How can a small helical protein grip a patch of exposed hydrocarbon without burying the polar groups around it? That was the problem posed by the target, a DUF5133 domain-containing protein from Actinomycetes, where a partly nonpolar helix face lay beside loops and charged side chains. Every structure and outcome here was computed, and none was measured.

Target sequence, possibly one domain of the protein: MTSVVLLPAKAVVSRQLDEYRAWERLLVADPADRVVRTHFENTAYTLCVLMGECTARAAAEAAERYLRPRTTRRPRPAPSRSRPAPDPRGR

Starting minibinder, 88 residues: SKRLQFVNIIKHLLKAVKDFRGDKIARKVIRKARKVLRNIGKVSDEEFLKELNDLISTFEKLVKKYPGNSKFKIILNLLKEEKKEYLA

This is the structural model for those sequences.
């Protein structure tokens, strides 16, 4: 069964990751703004606390993996319209 | 268990408060944080919530005493957010 030590509430992780990404975008837009940098650093610390990681990059990656829906939803494209024969023929 | 949501936050609380051990309120916060971790799988939901609320209430006093400490504010907010989710 799950023996994972870390199980933060997904709603909390999602909100904090959104905050981190929002301030990251503002920091990219204005790297010298001390207020923006302070807010970014606070959101980075917050995410590290939630995810149990040592760096903001690792924490953000862990949060994204944790929030990721089930993979492999892409169906193999083999619709009936790709059949070589009937519909175009009957026609 | 859903109570494990608090473990990382409380561990970080203990790290952030460690250097404030000369402060009586900080020592109370440390004792209460350690109690929550010690009891995390051993008490009823009612007793867990009582201990968690007692920790939060005492930590709020420390946060007010040190308003320039952004880590205290962040940790307090995370505790409240996780409690809200625990009760939902």
């Amino acid at each position: 069964m799950t023996s994972v030590v870390l199980l933060p509430a997904k709603a909390v992780v999602s909100r904090q990751l959104d905050e981190y990404r929002a301030w990251e975008r503002l920091l990219v837009a204005d790297p010298a703004d001390r207020v923006v940098r302070t807010h970014f650093e606070n959101t980075a610390y917050t995410l590290c606390v939630l995810m149990g990681e040592c760096t903001a990059r690792a924490a953000a990656e862990a949060a994204e993996r944790y929030l990721r829906p089930r993979t492999t939803r892409r169906p193999r494209p083999a619709p009936s319209r790709s059949r070589p024969a009937p519909d175009p023929r009957g026609r | 268990s859903k109570r494990l949501q608090f473990v990382n936050i409380i561990k970080h609380l203990l790290k952030a408060v460690k250097d404030f051990r000369g402060d009586k309120i900080a020592r109370k916060v440390i004792r209460k944080a350690r109690k929550v971790l010690r009891n995390i799988g051993k008490v009823s939901d009612e007793e867990f919530l009582k201990e968690l609320n007692d920790l939060i209430s005492t930590f709020e006093k420390l946060v007010k005493k040190y308003p320039g400490n952004s880590k205290f504010k962040i940790i307090l907010n995370l505790l409240k957010e996780e409690k809200k989710e625990y009760l939902a």

The binder met the target through its first and fourth helices. From helix 1, Ile9 and His12 touched target Val49, while Gln5 and Asn8 lay along the target's N-terminal stretch. From helix 4, Lys71, Ile74 and Leu78 rested on the target helix between Asn42 and Leu50, and Glu81 formed a salt bridge with target Arg15. Each mutant carried swaps in the binder and was compared with the running best from which it was made.

## Mutant 1: Ile9, Ile74 and Leu78

Swapping Ile9 to Glu, Ile74 to Ser and Leu78 to Phe gave a far poorer predicted binder. The original side chains had together covered target Asn42, Tyr45, Thr46, Val49 and Leu50, and the mutant could not be placed reliably. Charge, polarity and extra bulk arrived together, so none could be singled out.

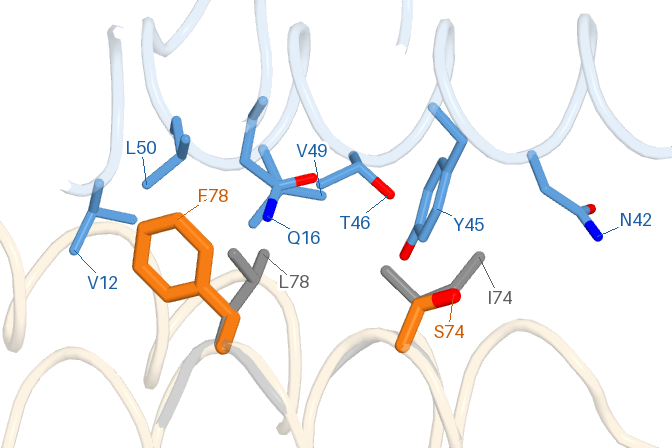
Leu78 to Phe and Ile74 to Ser, laid onto the earlier pose near target Tyr45, Thr46 and Val49, with old side chains gray, new ones orange and target residues blue. Each close-up shows one of several predicted models, with close polar atoms joined by dashes; the text goes by what most predictions agree on, which may be fewer bonds.

## Mutant 2: Ile74

Ile74 to Glu alone was predicted to diminish binding greatly. Isoleucine had nestled against target Asn42, Tyr45 and Thr46, whereas glutamate yielded no dependable complex. A carboxylate there would probably have to shed water with no positive partner to compensate.

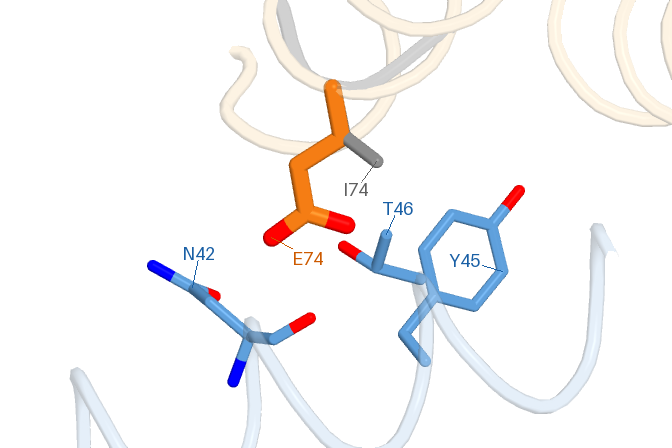
Ile74 to Glu, overlaid on the earlier pose beside target Asn42, Tyr45 and Thr46.

## Mutant 3: His12

With His12 to Phe, the modelled interaction got stronger. Histidine had touched only target Val49, but phenylalanine also reached Tyr45, Cys48 and Gly52. Its larger, less polar ring likely covered this surface more fully and was easier to bury. This mutant replaced the starting design as the running best.

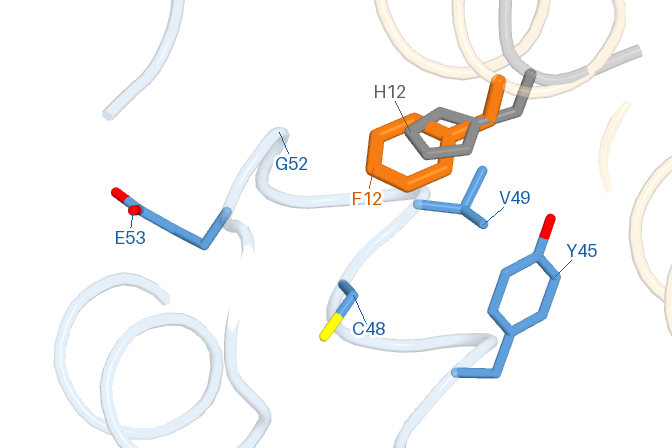
His12 to Phe among target Tyr45, Cys48, Val49 and Gly52.

## Mutant 4: Asn8

Asn8 to Phe was computed to be highly unfavorable. In the running best, this helix 1 asparagine hydrogen-bonded to the backbone of target Leu50 and lay against Gly52. The mutant had no well-defined position on the target, perhaps because the ring could neither make that bond nor fit so near the backbone.

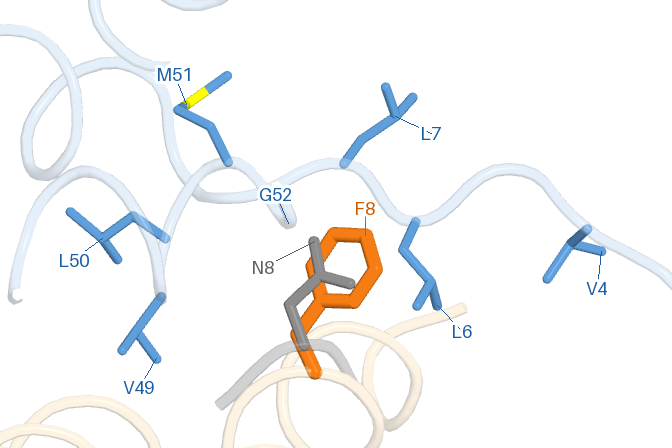
Asn8 to Phe near target Leu6, Leu50 and Gly52.

## Mutant 5: Leu4, Lys11 and Glu82

The mutant combining Leu4 to Met, Lys11 to Thr and Glu82 to Asp was predicted to bind much more weakly. Binder Leu4 had touched target Leu6, Lys11 had no steady partner, and Glu82 had met target Pro8 and hydrogen-bonded to the backbone of Ala9. No trustworthy complex emerged to show which change mattered.

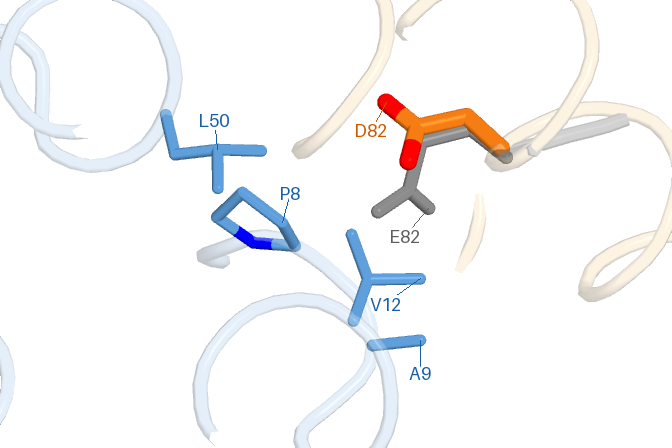
Glu82 to Asp, superimposed on the earlier pose near target Pro8, Ala9 and Val12.

## Mutant 6: Leu4, Asn8 and Ile75

Together, Leu4 to Phe, Asn8 to Pro and Ile75 to Lys made the modelled interaction far weaker. The old residues had engaged target Leu6, Leu50, Gly52 and Tyr45, and the new ones could not be located with confidence. Losing the asparagine's hydrogen bond or bringing a charge beside target Tyr45 may have contributed.

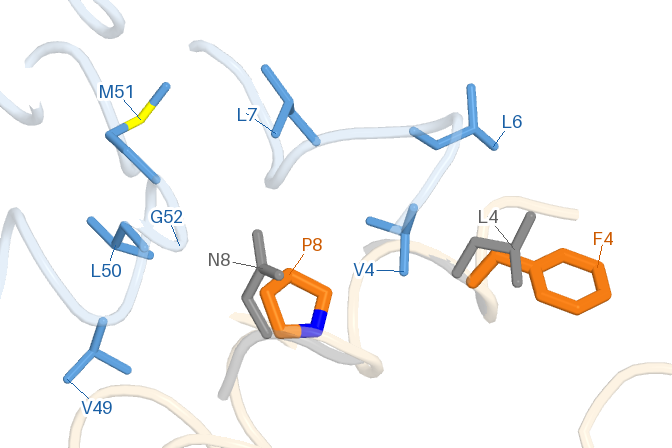
Asn8 to Pro and Leu4 to Phe, laid onto the earlier pose near target Val4, Leu6 and Leu50.

## Mutant 7: Gln5, Ile75 and Glu82

Gln5 to Ala, Ile75 to Leu and Glu82 to Thr were jointly predicted to boost binding. Binder Ala5 kept target Pro8 but let go of Leu7, and Leu75 touched target Val49 where isoleucine had touched Tyr45. Thr82 made no steady contact, and binder Phe12 slipped off target Gly52.

These changes, mostly losses, did not readily explain the gain. All three swaps joined Phe12 in the running best.

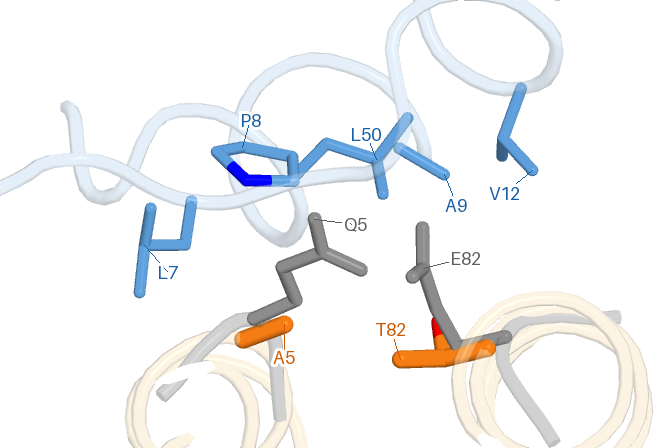
Gln5 to Ala and Glu82 to Thr beside target Leu7, Pro8 and Ala9.

## Mutant 8: Gly41

Gly41 to Leu left predicted binding essentially unchanged. Neither residue at this binder loop position made steady contact with the target, so the added hydrocarbon presumably had nothing to cover. The swap was not kept.

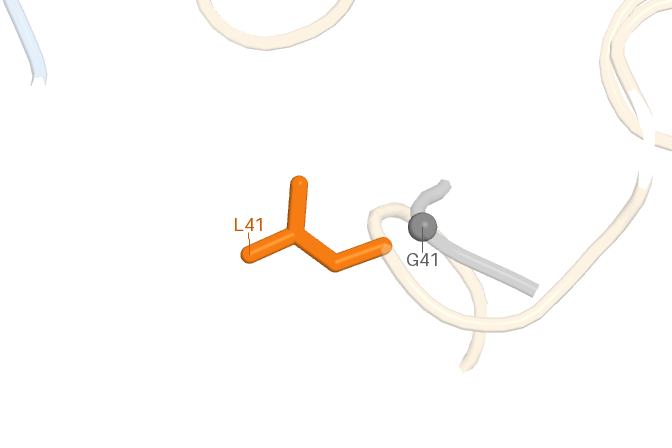
Gly41 to Leu, with no target residue near enough to draw.

## Mutant 9: Ser1, Ile9 and Leu78

Ser1 to Pro, Ile9 to Pro and Leu78 to Phe produced a poorer predicted binder. Pro1 lost a glancing contact with target Leu7, while Pro9 and Phe78 kept their predecessors' partners. Binder Phe12 regained target Gly52, but Glu81 lost its salt bridge to target Arg15, and Glu85 left target Ala9. The bulkier Phe78 may have nudged helix 4, though its effect was not isolated.

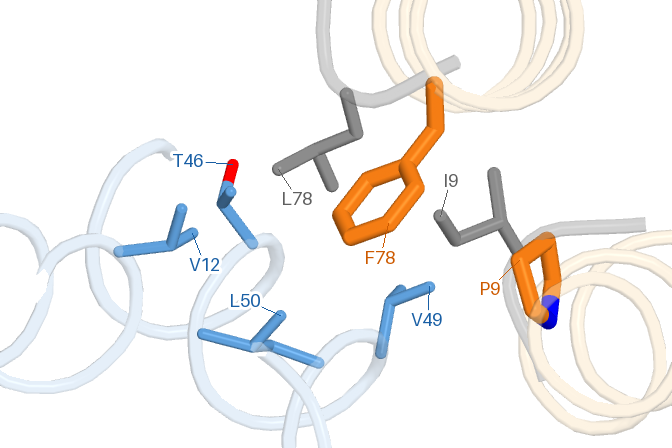
Leu78 to Phe and Ile9 to Pro near target Thr46, Val49 and Leu50.

## Mutant 10: Leu75, Leu78 and Glu85

The combination of Leu75 to Ala, Leu78 to Phe and Glu85 to Tyr was computed to be very unfavorable. Both leucines had pressed on target Val49, and Glu85 had touched target Ala9. No reliable arrangement was found, possibly because shrinking one leucine and enlarging the other spoiled their shared surface.

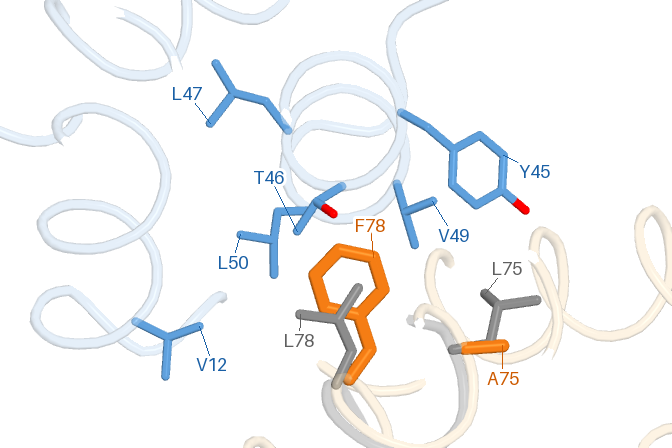
Leu78 to Phe and Leu75 to Ala, overlaid on the earlier pose near target Tyr45, Thr46, Val49 and Leu50.

## Mutant 11: Asn8, Ala16 and Lys71

With Asn8 to Asp, Ala16 to Ser and Lys71 to Gln, the design was predicted to bind far more weakly. Asn8 had rested on target Gly52, while Lys71 lay against target Tyr45 and Ala16 grazed it. The mutant's placement was uncertain. Aspartate resembles asparagine in shape, so its charge was one suspect, alongside the changes around Tyr45.

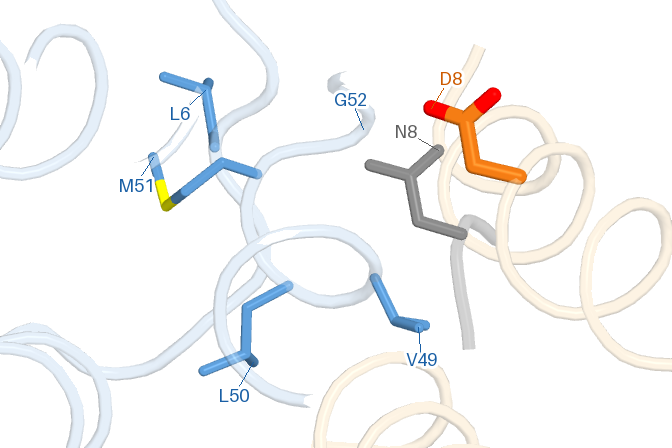
Asn8 to Asp near target Leu6, Leu50 and Gly52.

## Mutant 12: Asn8, Leu75 and Glu85

Asn8 to Tyr, Leu75 to Tyr and Glu85 to Gln were predicted to diminish binding sharply. The old side chains had met target Gly52, Val49 and Ala9, respectively, and the new ones gave no convincing complex. The tyrosines may have been too large for their places.

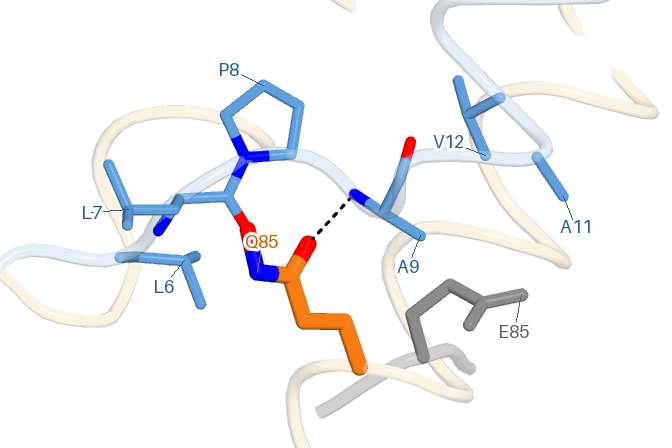
Glu85 to Gln near target Pro8, Ala9 and Val12.

## Mutant 13: Leu78

After Leu78 to Pro, the modelled interaction got much weaker. Leucine had spanned target Thr46, Val49 and Leu50, but proline reached only Thr46, which binder Ile74 no longer touched. New contacts from Ile9 to target Leu50 and from Glu81 to target Val12 did not compensate. Proline is short and lacks a backbone amide hydrogen, so it probably both uncovered the patch and distorted helix 4.

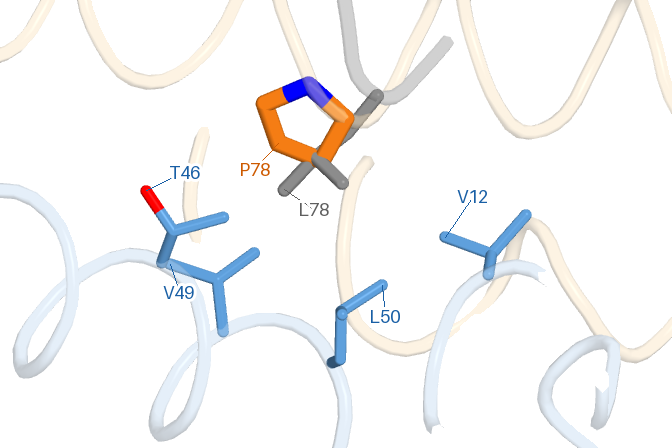
Leu78 to Pro facing target Thr46, Val49 and Leu50.

## Mutant 14: Asn8, Ile9 and Glu81

Swapping Asn8 to Thr, Ile9 to Val and Glu81 to Asp made a much poorer predicted binder. Thr8 only brushed target Val49 and Gly52, Val9 scarcely reached Val49, and Asp81 lost the salt bridge to target Arg15. The binder also shifted, suggesting that modest losses of reach could add up.

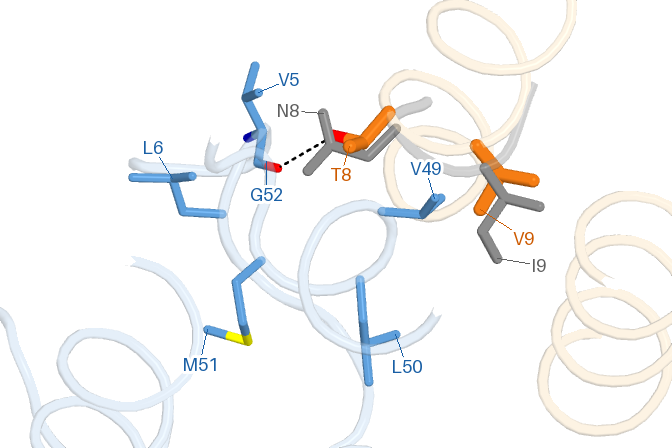
Asn8 to Thr and Ile9 to Val near target Val49, Leu50 and Gly52.

## Mutant 15: Ile9, Ser57 and Thr58

The mutant with Ile9 to Pro, Ser57 to Lys and Thr58 to Asp was predicted to bind more tightly, and became the running best. Pro9 stayed on target Val49, while positions 57 and 58, in helix 3, had no steady target contact before or after. Binder Leu4 gained target Val4 and Val5, and binder Ala5 gained target Leu6. Meanwhile Leu78, Glu81 and Glu85 parted from target Leu50, Arg15 and Ala9, respectively.

Proline may have reshaped helix 1 to suit the target's nonpolar N-terminal loop. However, it had not brought these contacts in mutant 9, so the credit belonged to the combination.

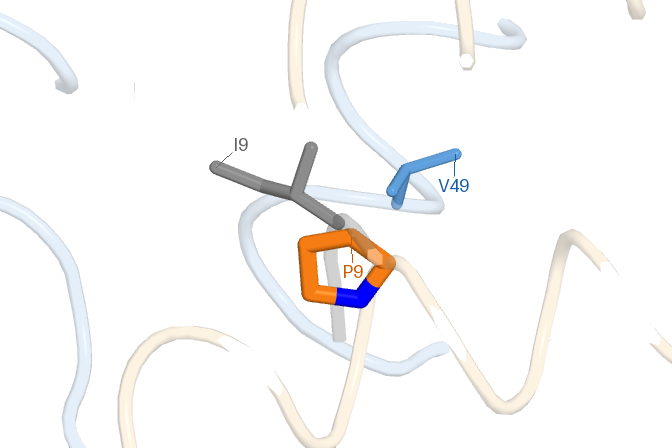
Ile9 to Pro beside target Val49.

## Mutant 16: Asn8, Phe12 and Ile74

Asn8 to Lys, Phe12 to Tyr and Ile74 to Asn were together computed to be strongly unfavorable. Asn8 had touched target Val5 and Gly52, while Phe12 and Ile74 both lay on target Tyr45 and its neighbors. The mutant could not be positioned reliably, plausibly because charged or polar groups now faced largely nonpolar surface.

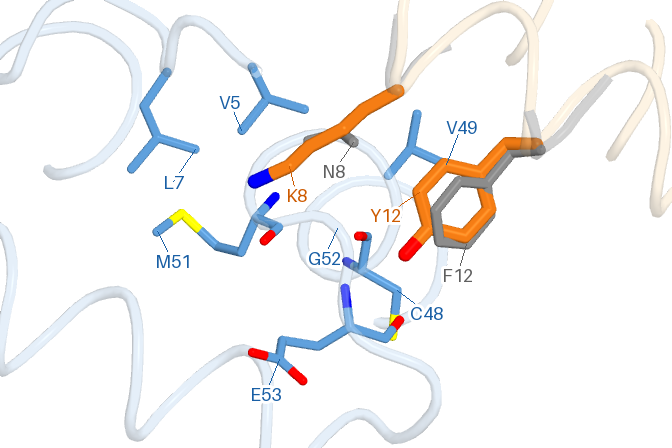
Phe12 to Tyr and Asn8 to Lys, laid onto the earlier pose near target Val5, Cys48, Val49 and Gly52.

## What the predictions favored

The overall best was mutant 15, a far better predicted binder than the start, with a confidently modelled interface. It carried Gln5 to Ala, Ile9 to Pro, His12 to Phe, Ser57 to Lys, Thr58 to Asp, Ile75 to Leu and Glu82 to Thr.

Final sequence: SKRLAFVNPIKFLLKAVKDFRGDKIARKVIRKARKVLRNIGKVSDEEFLKELNDLIKDFEKLVKKYPGNSKFKILLNLLKETKKEYLA

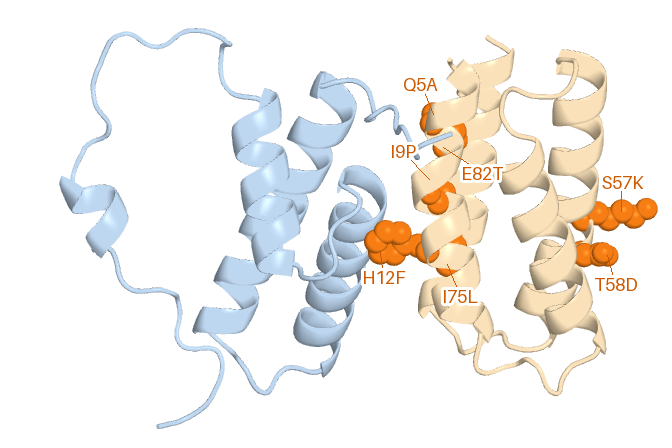
The whole final complex, with the target pale blue, the binder pale orange and side chains that differ from the start as orange spheres.

The predictions favored a nonpolar cover over target Tyr45, Thr46 and Val49: phenylalanine at binder position 12 and branched aliphatic side chains at 74, 75 and 78, with Pro9 and Lys71 alongside. Single swaps gave the clearest support to Phe12, Ile74 and Leu78. Beside target Gly52, they favored the small, neutral amide of Asn8. Every mutant that replaced it fared far worse, although only phenylalanine was tried alone.

The best model also held the target's N-terminal loop. Binder Leu4, Ala5 and Val7 lay along target Val4 to Leu6, with a hydrogen bond between the backbones of binder Leu4 and target Leu6, and another from binder Lys11 to target Ser3. In that setting, the salt bridge to target Arg15 was dispensable.

The predictions argued against a negative charge at binder position 74, proline at 78 and a bulky ring at 8. Phenylalanine at 78 appeared only in unfavorable combinations, so leucine remained the better-supported choice there.